Designing a minibinder against the minor curlin subunit

A site built from strands, helices and loops poses a mixed chemical problem: a binder must cover nonpolar surface while compensating any polar groups it removes from water. The target here is the minor curlin subunit of Escherichia coli O157:H7.

Target sequence: AGYDLANSEYNFAVNELSKSSFNQAAIIGQAGTNNSAQLRQGGSKLLAVVAQEGSSNRAKIDQTGDYNLAYIDQAGSANDASISQGAYGNTAMIIQKGSGNKANITQYGTQKTAIVVQRQSQMAIRVTQR

Starting 66-residue binder: EKKAAEVDVDDDDDDDDFVPLVDAFMAYGELYEELRRLPRSDSPELLVKRFKIAGELARKLAESNF

Here is the predicted structure of the unmutated complex.
Amino acid sequence: AGYDLANSEYNFAVNELSKSSFNQAAIIGQAGTNNSAQLRQGGSKLLAVVAQEGSSNRAKIDQTGDYNLAYIDQAGSANDASISQGAYGNTAMIIQKGSGNKANITQYGTQKTAIVVQRQSQMAIRVTQR
Amino acid sequence: EKKAAEVDVDDDDDDDDFVPLVDAFMAYGELYEELRRLPRSDSPELLVKRFKIAGELARKLAESNF
């Protein structure tokens, strides 16, 4: 997870964002088995971070537009997280601790913020911001 | 048994551009208000600030028992 490593994915992301030359950063940290992360970035000033610990966690981030920030932190097993962002200025964070949780964040509008935290198991949530 | 929720925010009638979403609880504070008041994130300094505040809020929500 981004909080558990010496150079955690979160701290690395903060450093990248601080650079005057920052444009796109895709940061993936995986520990365990069969974790999957898919990141796609089309645009400028985009940050995508995935930190996975455990087994069979799946993360997907699809970013278009500009100035969008996405962060997925999965610790457990069989968690499924998806973030899709467009337009600009959006922030999305998904934190899943437990097993079999599912979260989807889709941000069509501008300057929207969504933070999903699932600490139990078999929980599902879908967030759409227009 | 699965627990499911769906949240749909209609931007046309809403002045707020933030919906804090967490399972089974809602927790707001000065961090939420600080995040909501940030100007548009079109500078590096604001990107870092937005990411840090949102991250801290996410951590606090992950640790709370609401």

All structures and binding effects here are computed, not measured. Each trial alters the working design, the best so far, and is compared with it. Substitutions carry forward only where stated. Residues belong to the binder unless marked as the target's.

1. Problem: Suppose p.Asp23His + p.Leu35His + p.Arg50Asn is introduced. What happens to binding? Solution: Predicted binding decreases. The substitutions lie in a loop and both helices, but neither version docks convincingly, so contacts cannot explain why.

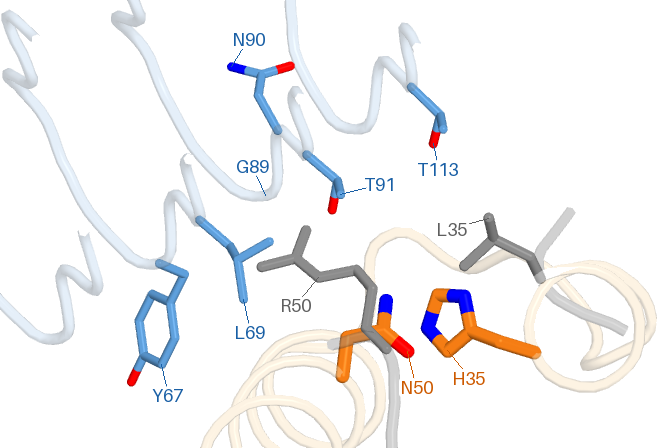
p.Arg50Asn + p.Leu35His with target Tyr67, Leu69 and Thr113, old side chains gray, new ones orange and target residues blue. Here and below, any dashes link polar atoms that lie close in one sampled model; the text follows the consensus of the predictions, so the two can differ.

2. Problem: Does p.Val7Leu + p.Gly55Met + p.Glu63Asp make the binder stickier? Solution: Yes, it is predicted to be stickier, and all three carry forward. A defined pose emerges, with first-strand Leu7 against target Ile125 and second-helix Met55 against target Tyr10, Tyr71 and Met93. Asp63 only grazes target Arg119. Methionine plausibly fills space that glycine leaves empty, though its contribution is not isolated.

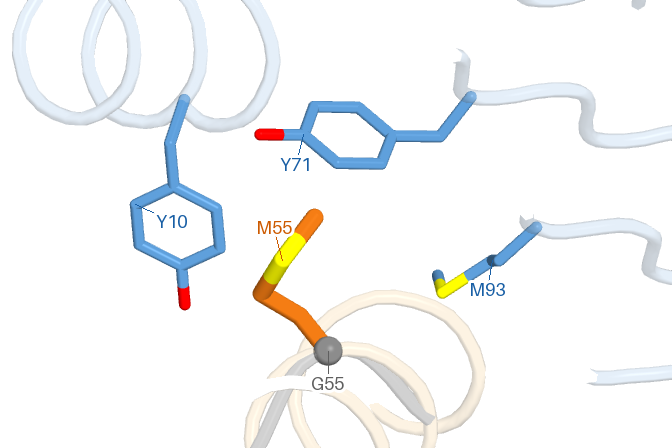
p.Gly55Met with target Tyr10, Tyr71 and Met93.

3. Problem: Does p.Asp11Ala + p.Phe51Gln + p.Leu57Met affect binding at all? Solution: Yes, it weakens predicted binding. The pose becomes uncertain. Second-helix Phe51 otherwise nestles among target residues including Tyr10, Val14, Leu17 and Leu69, a greasy setting that probably suits polar glutamine poorly.

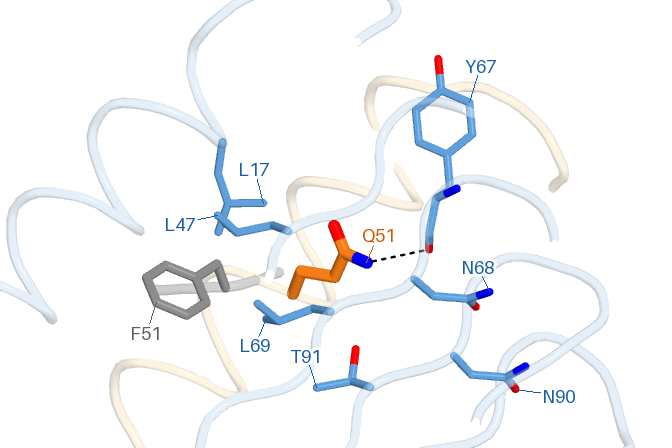
p.Phe51Gln with target Leu17, Leu47 and Leu69.

4. Problem: Is p.Ala4Lys + p.Asp11Asn + p.Pro20Val + p.Asp42Asn enhancing, neutral or detrimental to affinity? Solution: It is predicted to be enhancing, and all four are kept. Second-strand Val20 rests against target Ile115, while Asp17 and Val19 gain backbone hydrogen bonds with target Thr113. Removing proline may help strand pairing, although Arg50 loses contacts and no substitution is tested alone.

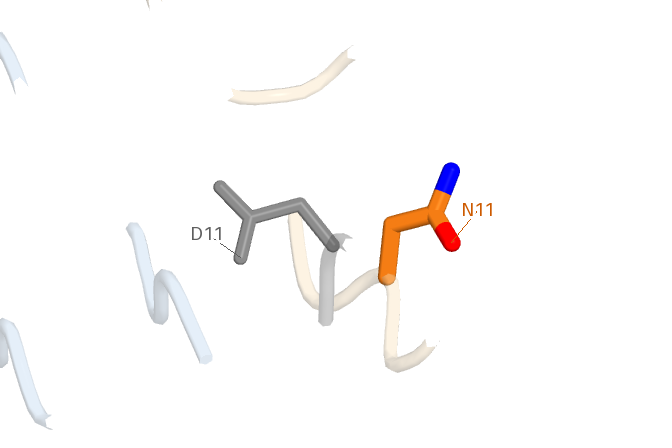
p.Asp11Asn, with the old binder superimposed on the new pose.

5. Problem: Where does p.Asp14Glu + p.Asp17Asn + p.Phe18Val land relative to the working design? Solution: Above it in predicted binding, so it becomes the working design. Loop residue 17 trades a salt bridge with target Lys112 for a hydrogen bond to the backbone of target Gln111. Val18 still touches target Thr113, Glu14 has no steady partner, and Asn11 gains a hydrogen bond to target Gln129. The rearranged polar network may fit better.

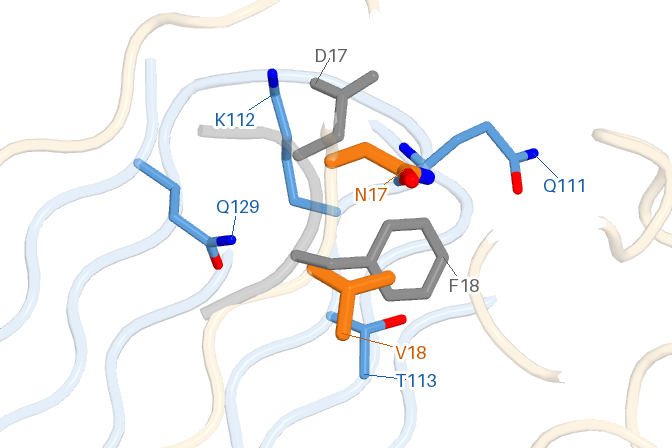
p.Asp17Asn + p.Phe18Val with target Gln111, Lys112, Thr113 and Gln129.

6. Problem: Is binding lost, preserved or gained with p.Asp10Glu + p.Arg40Asn + p.Phe66Ser? Solution: Predicted binding probably declines. First-strand residue 10 keeps its charge but exchanges a salt bridge with target Arg130 for contact with target Thr128, suggesting that length matters. Ser66 also loses phenylalanine's contact with target Arg119.

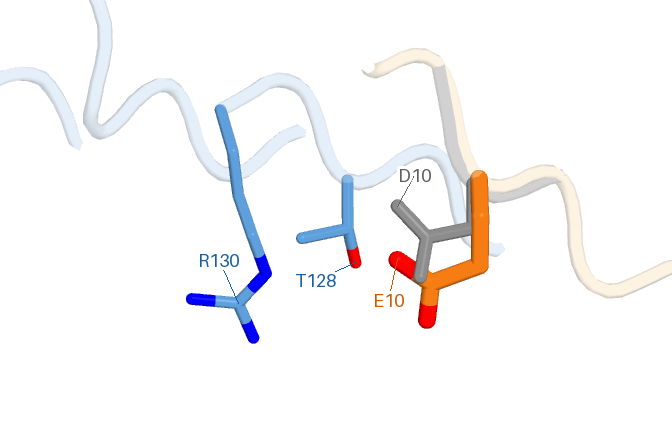
p.Asp10Glu with target Thr128 and Arg130.

7. Problem: What happens to binding with p.Val9Leu + p.Val48Ser + p.Phe51Tyr + p.Ala62Tyr? Solution: Predicted binding decreases sharply. No reliable pose remains. Val48 and Phe51 ordinarily touch target Leu17, and Ala62 meets target Ile95, so added hydroxyls or bulk may disturb this nonpolar face.

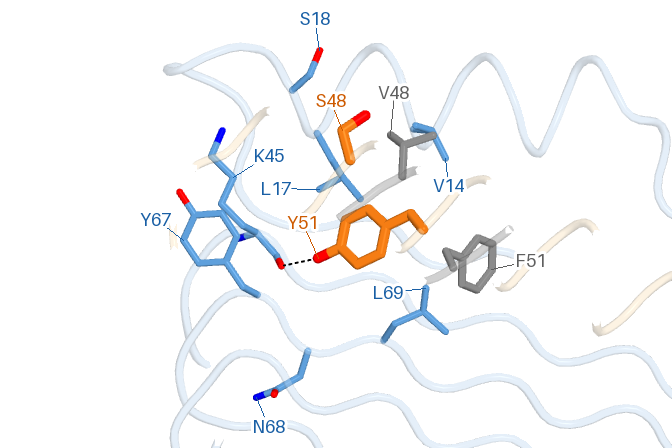
p.Phe51Tyr + p.Val48Ser with target Val14, Leu17 and Leu69.

8. Problem: Does p.Leu7Tyr + p.Asn11Glu + p.Met55Arg + p.Ser64Phe make the binder stickier? Solution: No, it is modelled as far less sticky. Arg55 gains hydrogen bonds to target Ala6, Asn7 and Tyr71, but placing charge in methionine's nonpolar niche may cost more. Residues 11 and 64 also lose side-chain hydrogen bonds to target Gln129 and Arg119, respectively.

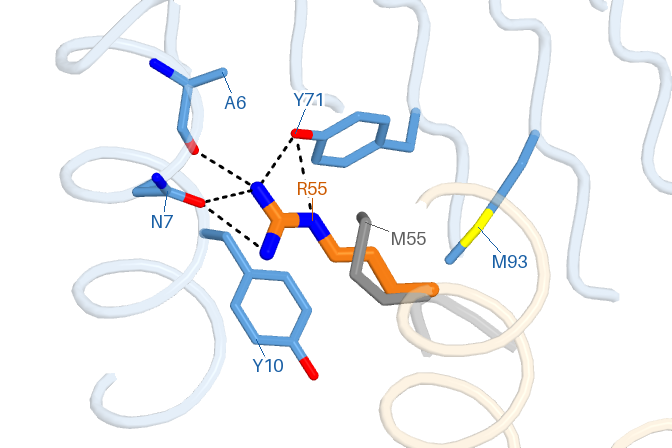
p.Met55Arg with target Ala6, Asn7, Tyr10 and Tyr71.

9. Problem: Does p.Val20Arg + p.Asp23Tyr + p.Asn42Tyr + p.Lys52Phe do anything to binding? Solution: Yes, it greatly weakens predicted binding. Docking becomes uncertain. Arginine may suit Val20's place beside target Ile115 poorly, and tyrosine may disrupt the hydrogen bonds from Asp23 to the backbone of target Arg119 and Gln120.

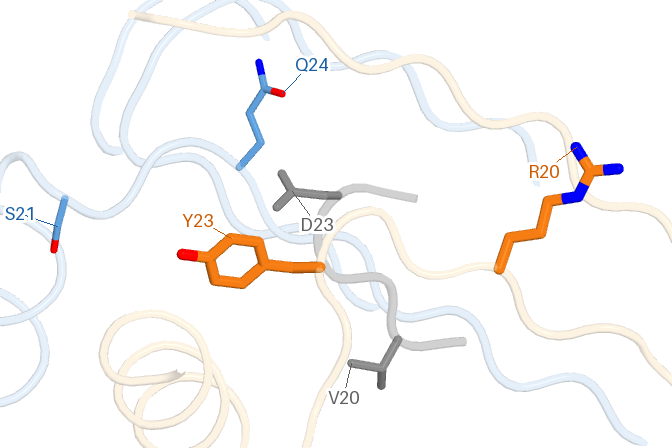
p.Asp23Tyr + p.Val20Arg with target Ser21 and Gln24, the old binder superimposed on the new pose.

10. Problem: Is p.Arg40Tyr + p.Leu47Trp + p.Phe51Tyr + p.Ala62Val enhancing, neutral or detrimental? Solution: Strongly detrimental to predicted affinity. The binder has no dependable placement. Leu47, beside target Tyr67, grows along with Phe51 and Ala62, possibly crowding the second helix's contact face.

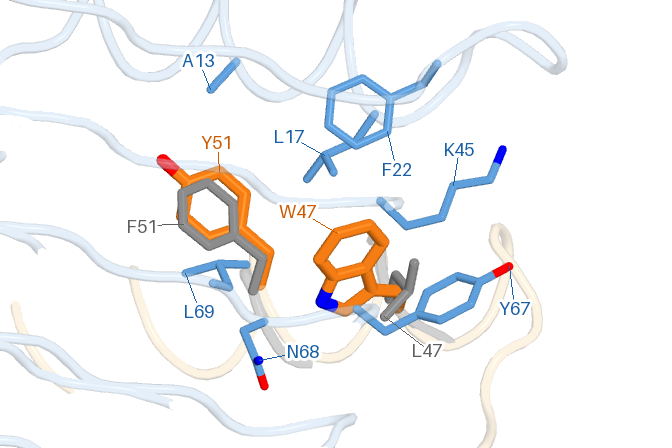
p.Phe51Tyr + p.Leu47Trp with target Leu17, Tyr67 and Leu69.

11. Problem: Where does p.Leu7Lys + p.Asn42Asp + p.Phe51Arg land against the working design? Solution: Far below it in predicted binding. Arg51 hydrogen-bonds with target Tyr10 and Tyr67, but of phenylalanine's nonpolar partners retains only target Leu69. Lost hydrophobic burial is a likely cause, though residue 42 also shifts to target Tyr88.

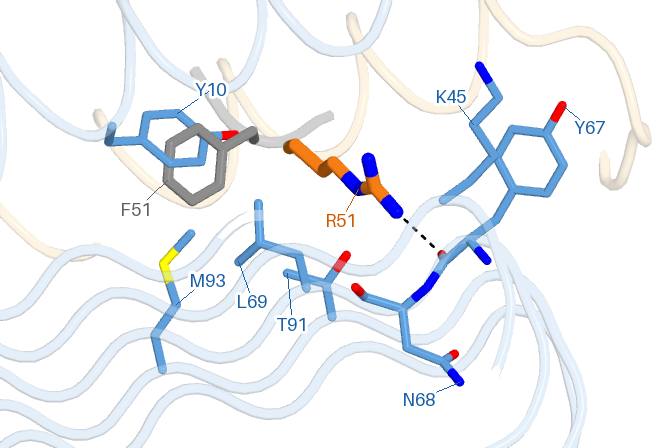
p.Phe51Arg with target Tyr10, Tyr67 and Leu69.

12. Problem: Is binding lost, preserved or gained with p.Asp23Thr + p.Ala62Trp + p.Asp63Val? Solution: Predicted binding declines steeply. Thr23 drops the hydrogen bond to target Gln120, and Val63 forfeits a salt bridge with target Lys97 and a hydrogen bond to target Tyr3. The broader contacts of Trp62 apparently cannot compensate.

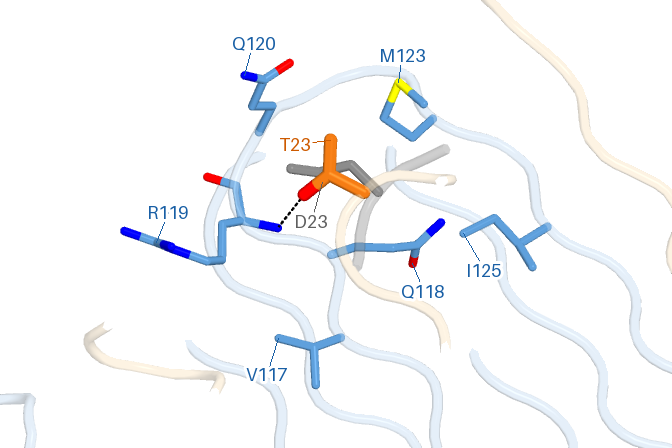
p.Asp23Thr with target Arg119, Gln120 and Met123.

13. Problem: Suppose p.Leu7Lys + p.Val18Phe + p.Asp23Gly + p.Asn42Asp is introduced. What happens to binding? Solution: Predicted binding falls greatly. Gly23 keeps backbone pairing with target Val117 but loses aspartate's grip on the adjoining target loop. The other substituted positions retain their contacts, making residue 23 a suspect, although Asp10 also loses its salt bridge.

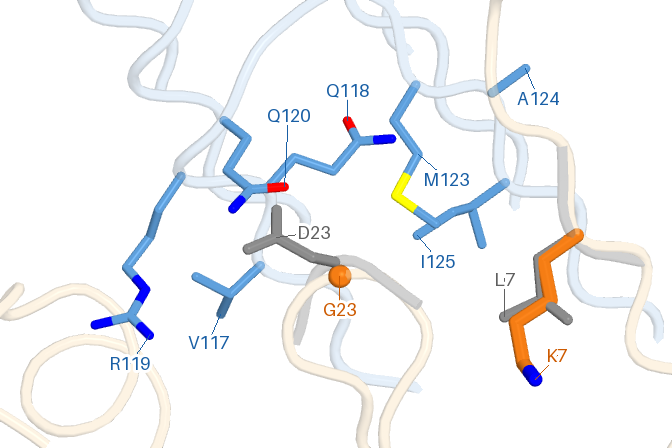
p.Asp23Gly + p.Leu7Lys with target Val117, Arg119, Gln120 and Ala124.

14. Problem: Does p.Leu7Val + p.Leu21Asp + p.Asn65Gln make the binder stickier? Solution: No, it is predicted to be much less sticky. The pose is unresolved. Leu21 normally pairs with the backbone of target Ile115 and Val117, and aspartate, a poor strand former, may undermine that pairing.

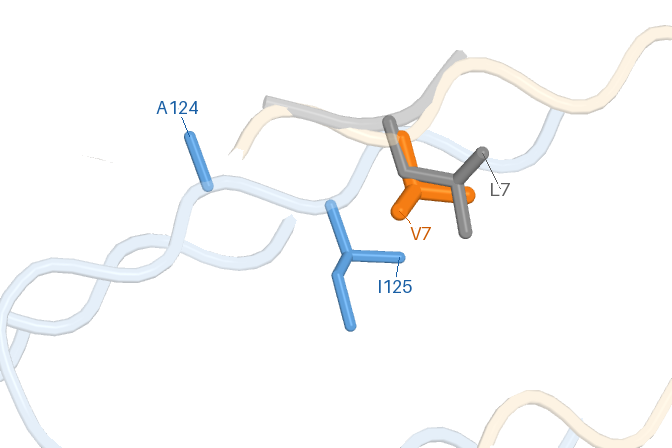
p.Leu7Val with target Ala124 and Ile125.

15. Problem: Does p.Glu6Lys + p.Asp8Thr + p.Leu47Arg affect binding at all? Solution: Yes, it weakens computed binding. First-strand Thr8 still touches target Arg126 but lacks aspartate's salt bridge. Arg47 gains a hydrogen bond to the backbone of target Lys45, yet added positive charge may be unwelcome near these basic residues.

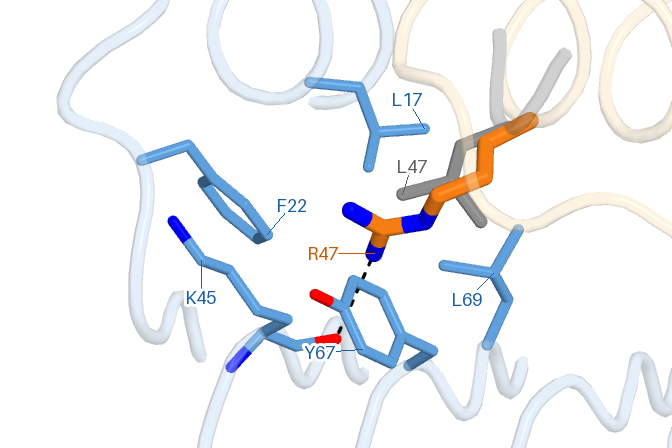
p.Leu47Arg with target Lys45 and Tyr67.

16. Problem: Is p.Val18Phe + p.Ser41Gly + p.Met55Ala enhancing, neutral or detrimental? Solution: Detrimental to predicted affinity. Ala55 keeps target Tyr10 and Met93 as neighbours but no longer reaches target Tyr71. Contacts at positions 18 and 41 are unchanged, suggesting that an underfilled niche contributes.

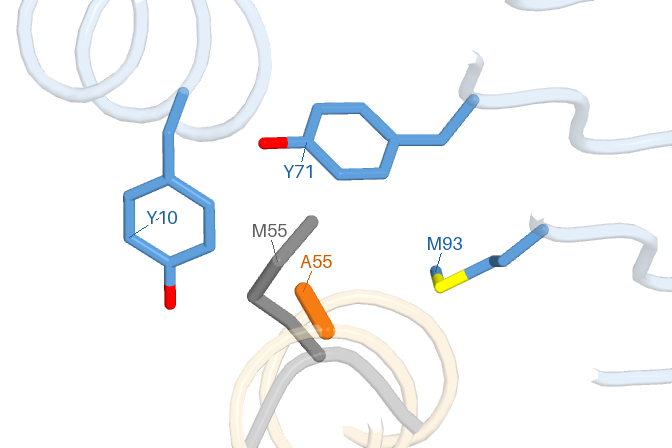
p.Met55Ala with target Tyr10, Tyr71 and Met93.

17. Problem: Where does p.Ala5Leu + p.Leu47Val + p.Ala62Glu + p.Ser64Glu land relative to the working design? Solution: Far below it in modelled binding. No convincing pose survives. Glutamate may fit poorly in Ala62's place against target Ile95, or disturb Ser64's hydrogen bonding to target Arg119.

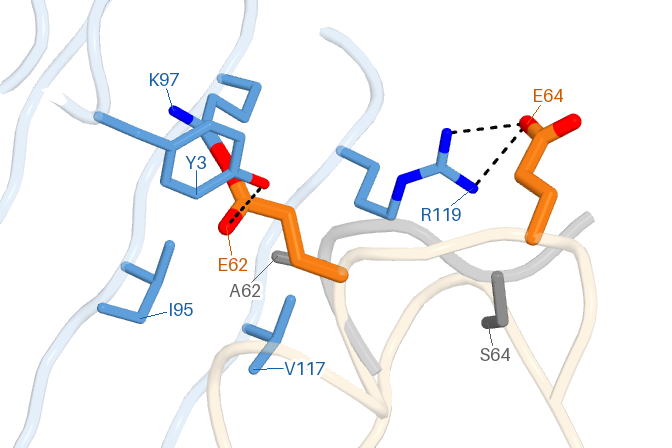
p.Ala62Glu + p.Ser64Glu with target Ile95, Lys97 and Arg119.

18. Problem: Is binding lost, preserved or gained with p.Val19Lys + p.Asp23Trp + p.Asn42Ile + p.Leu47Phe? Solution: Predicted binding declines sharply. Without a trustworthy pose, the cause is unclear. Candidates include charge where Val19 meets target Val127, and removal of the side-chain hydrogen bonds of Asp23 and Asn42.

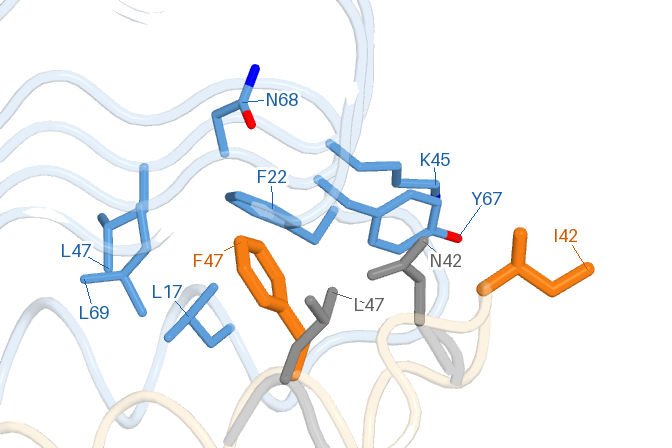
p.Leu47Phe + p.Asn42Ile with target Leu17, Tyr67 and Leu69.

19. Problem: What happens to binding with p.Asp10Ser + p.Asn17Leu + p.Ala24Val? Solution: Predicted binding drops steeply. Placement becomes uncertain, perhaps because serine cannot replace Asp10's salt bridge with target Arg130, nor leucine Asn17's hydrogen bond to target Gln111.

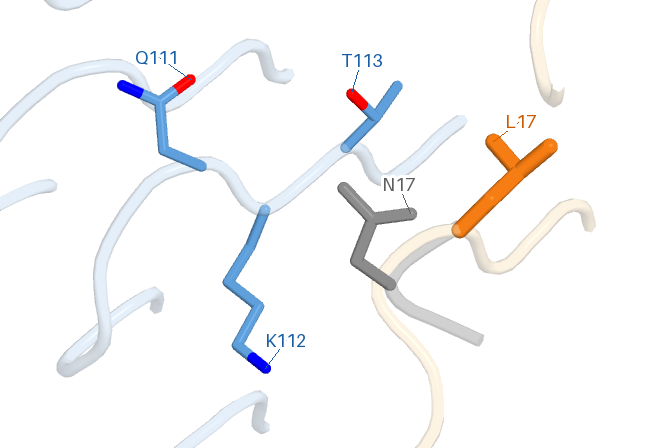
p.Asn17Leu with target Gln111, Lys112 and Thr113.

The best design combines the substitutions of trials 2, 4 and 5. It is predicted to bind far better than the start, with moderate confidence in its interface.

Final sequence: EKKKAELDVDNDDEDDNVVVLVDAFMAYGELYEELRRLPRSNSPELLVKRFKIAMELARKLADSNF

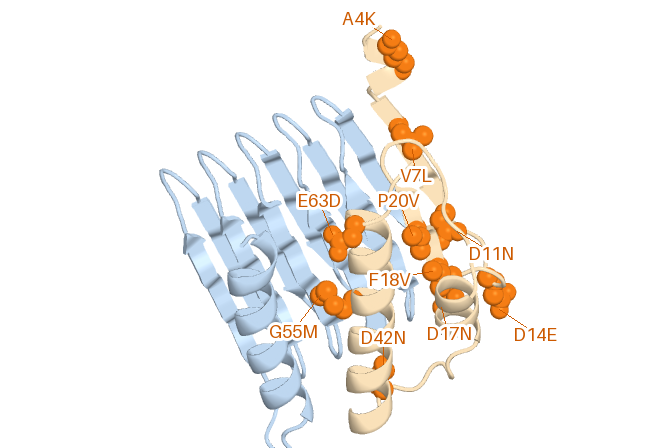
The final complex, target pale blue and binder pale orange, with side chains that differ from the start as orange spheres.

The predictions favor a nonpolar helix face, with Phe51 amid target Tyr10, Val14, Leu17 and Leu69, a long uncharged Met55 reaching target Tyr71, Leu47 beside target Tyr67, and a small Ala62 against target Ile95. They also favor two strands pairing with the target backbone, along target Ala124 to Arg130 and Thr113 to Val117, with nonpolar strand formers at binder positions 19 to 21.

Around this core, they favor Asp23 and Asn17 for hydrogen bonds to target loops, and Asp8, Asp10 and Asp63 opposite target Arg126, Arg130 and Lys97, respectively. They disfavor polar groups at binder position 51, charge or very short side chains at 55, bulk at 62, proline at 20 and replacement of Asp23. Because substitutions always come in groups, each preference remains an inference.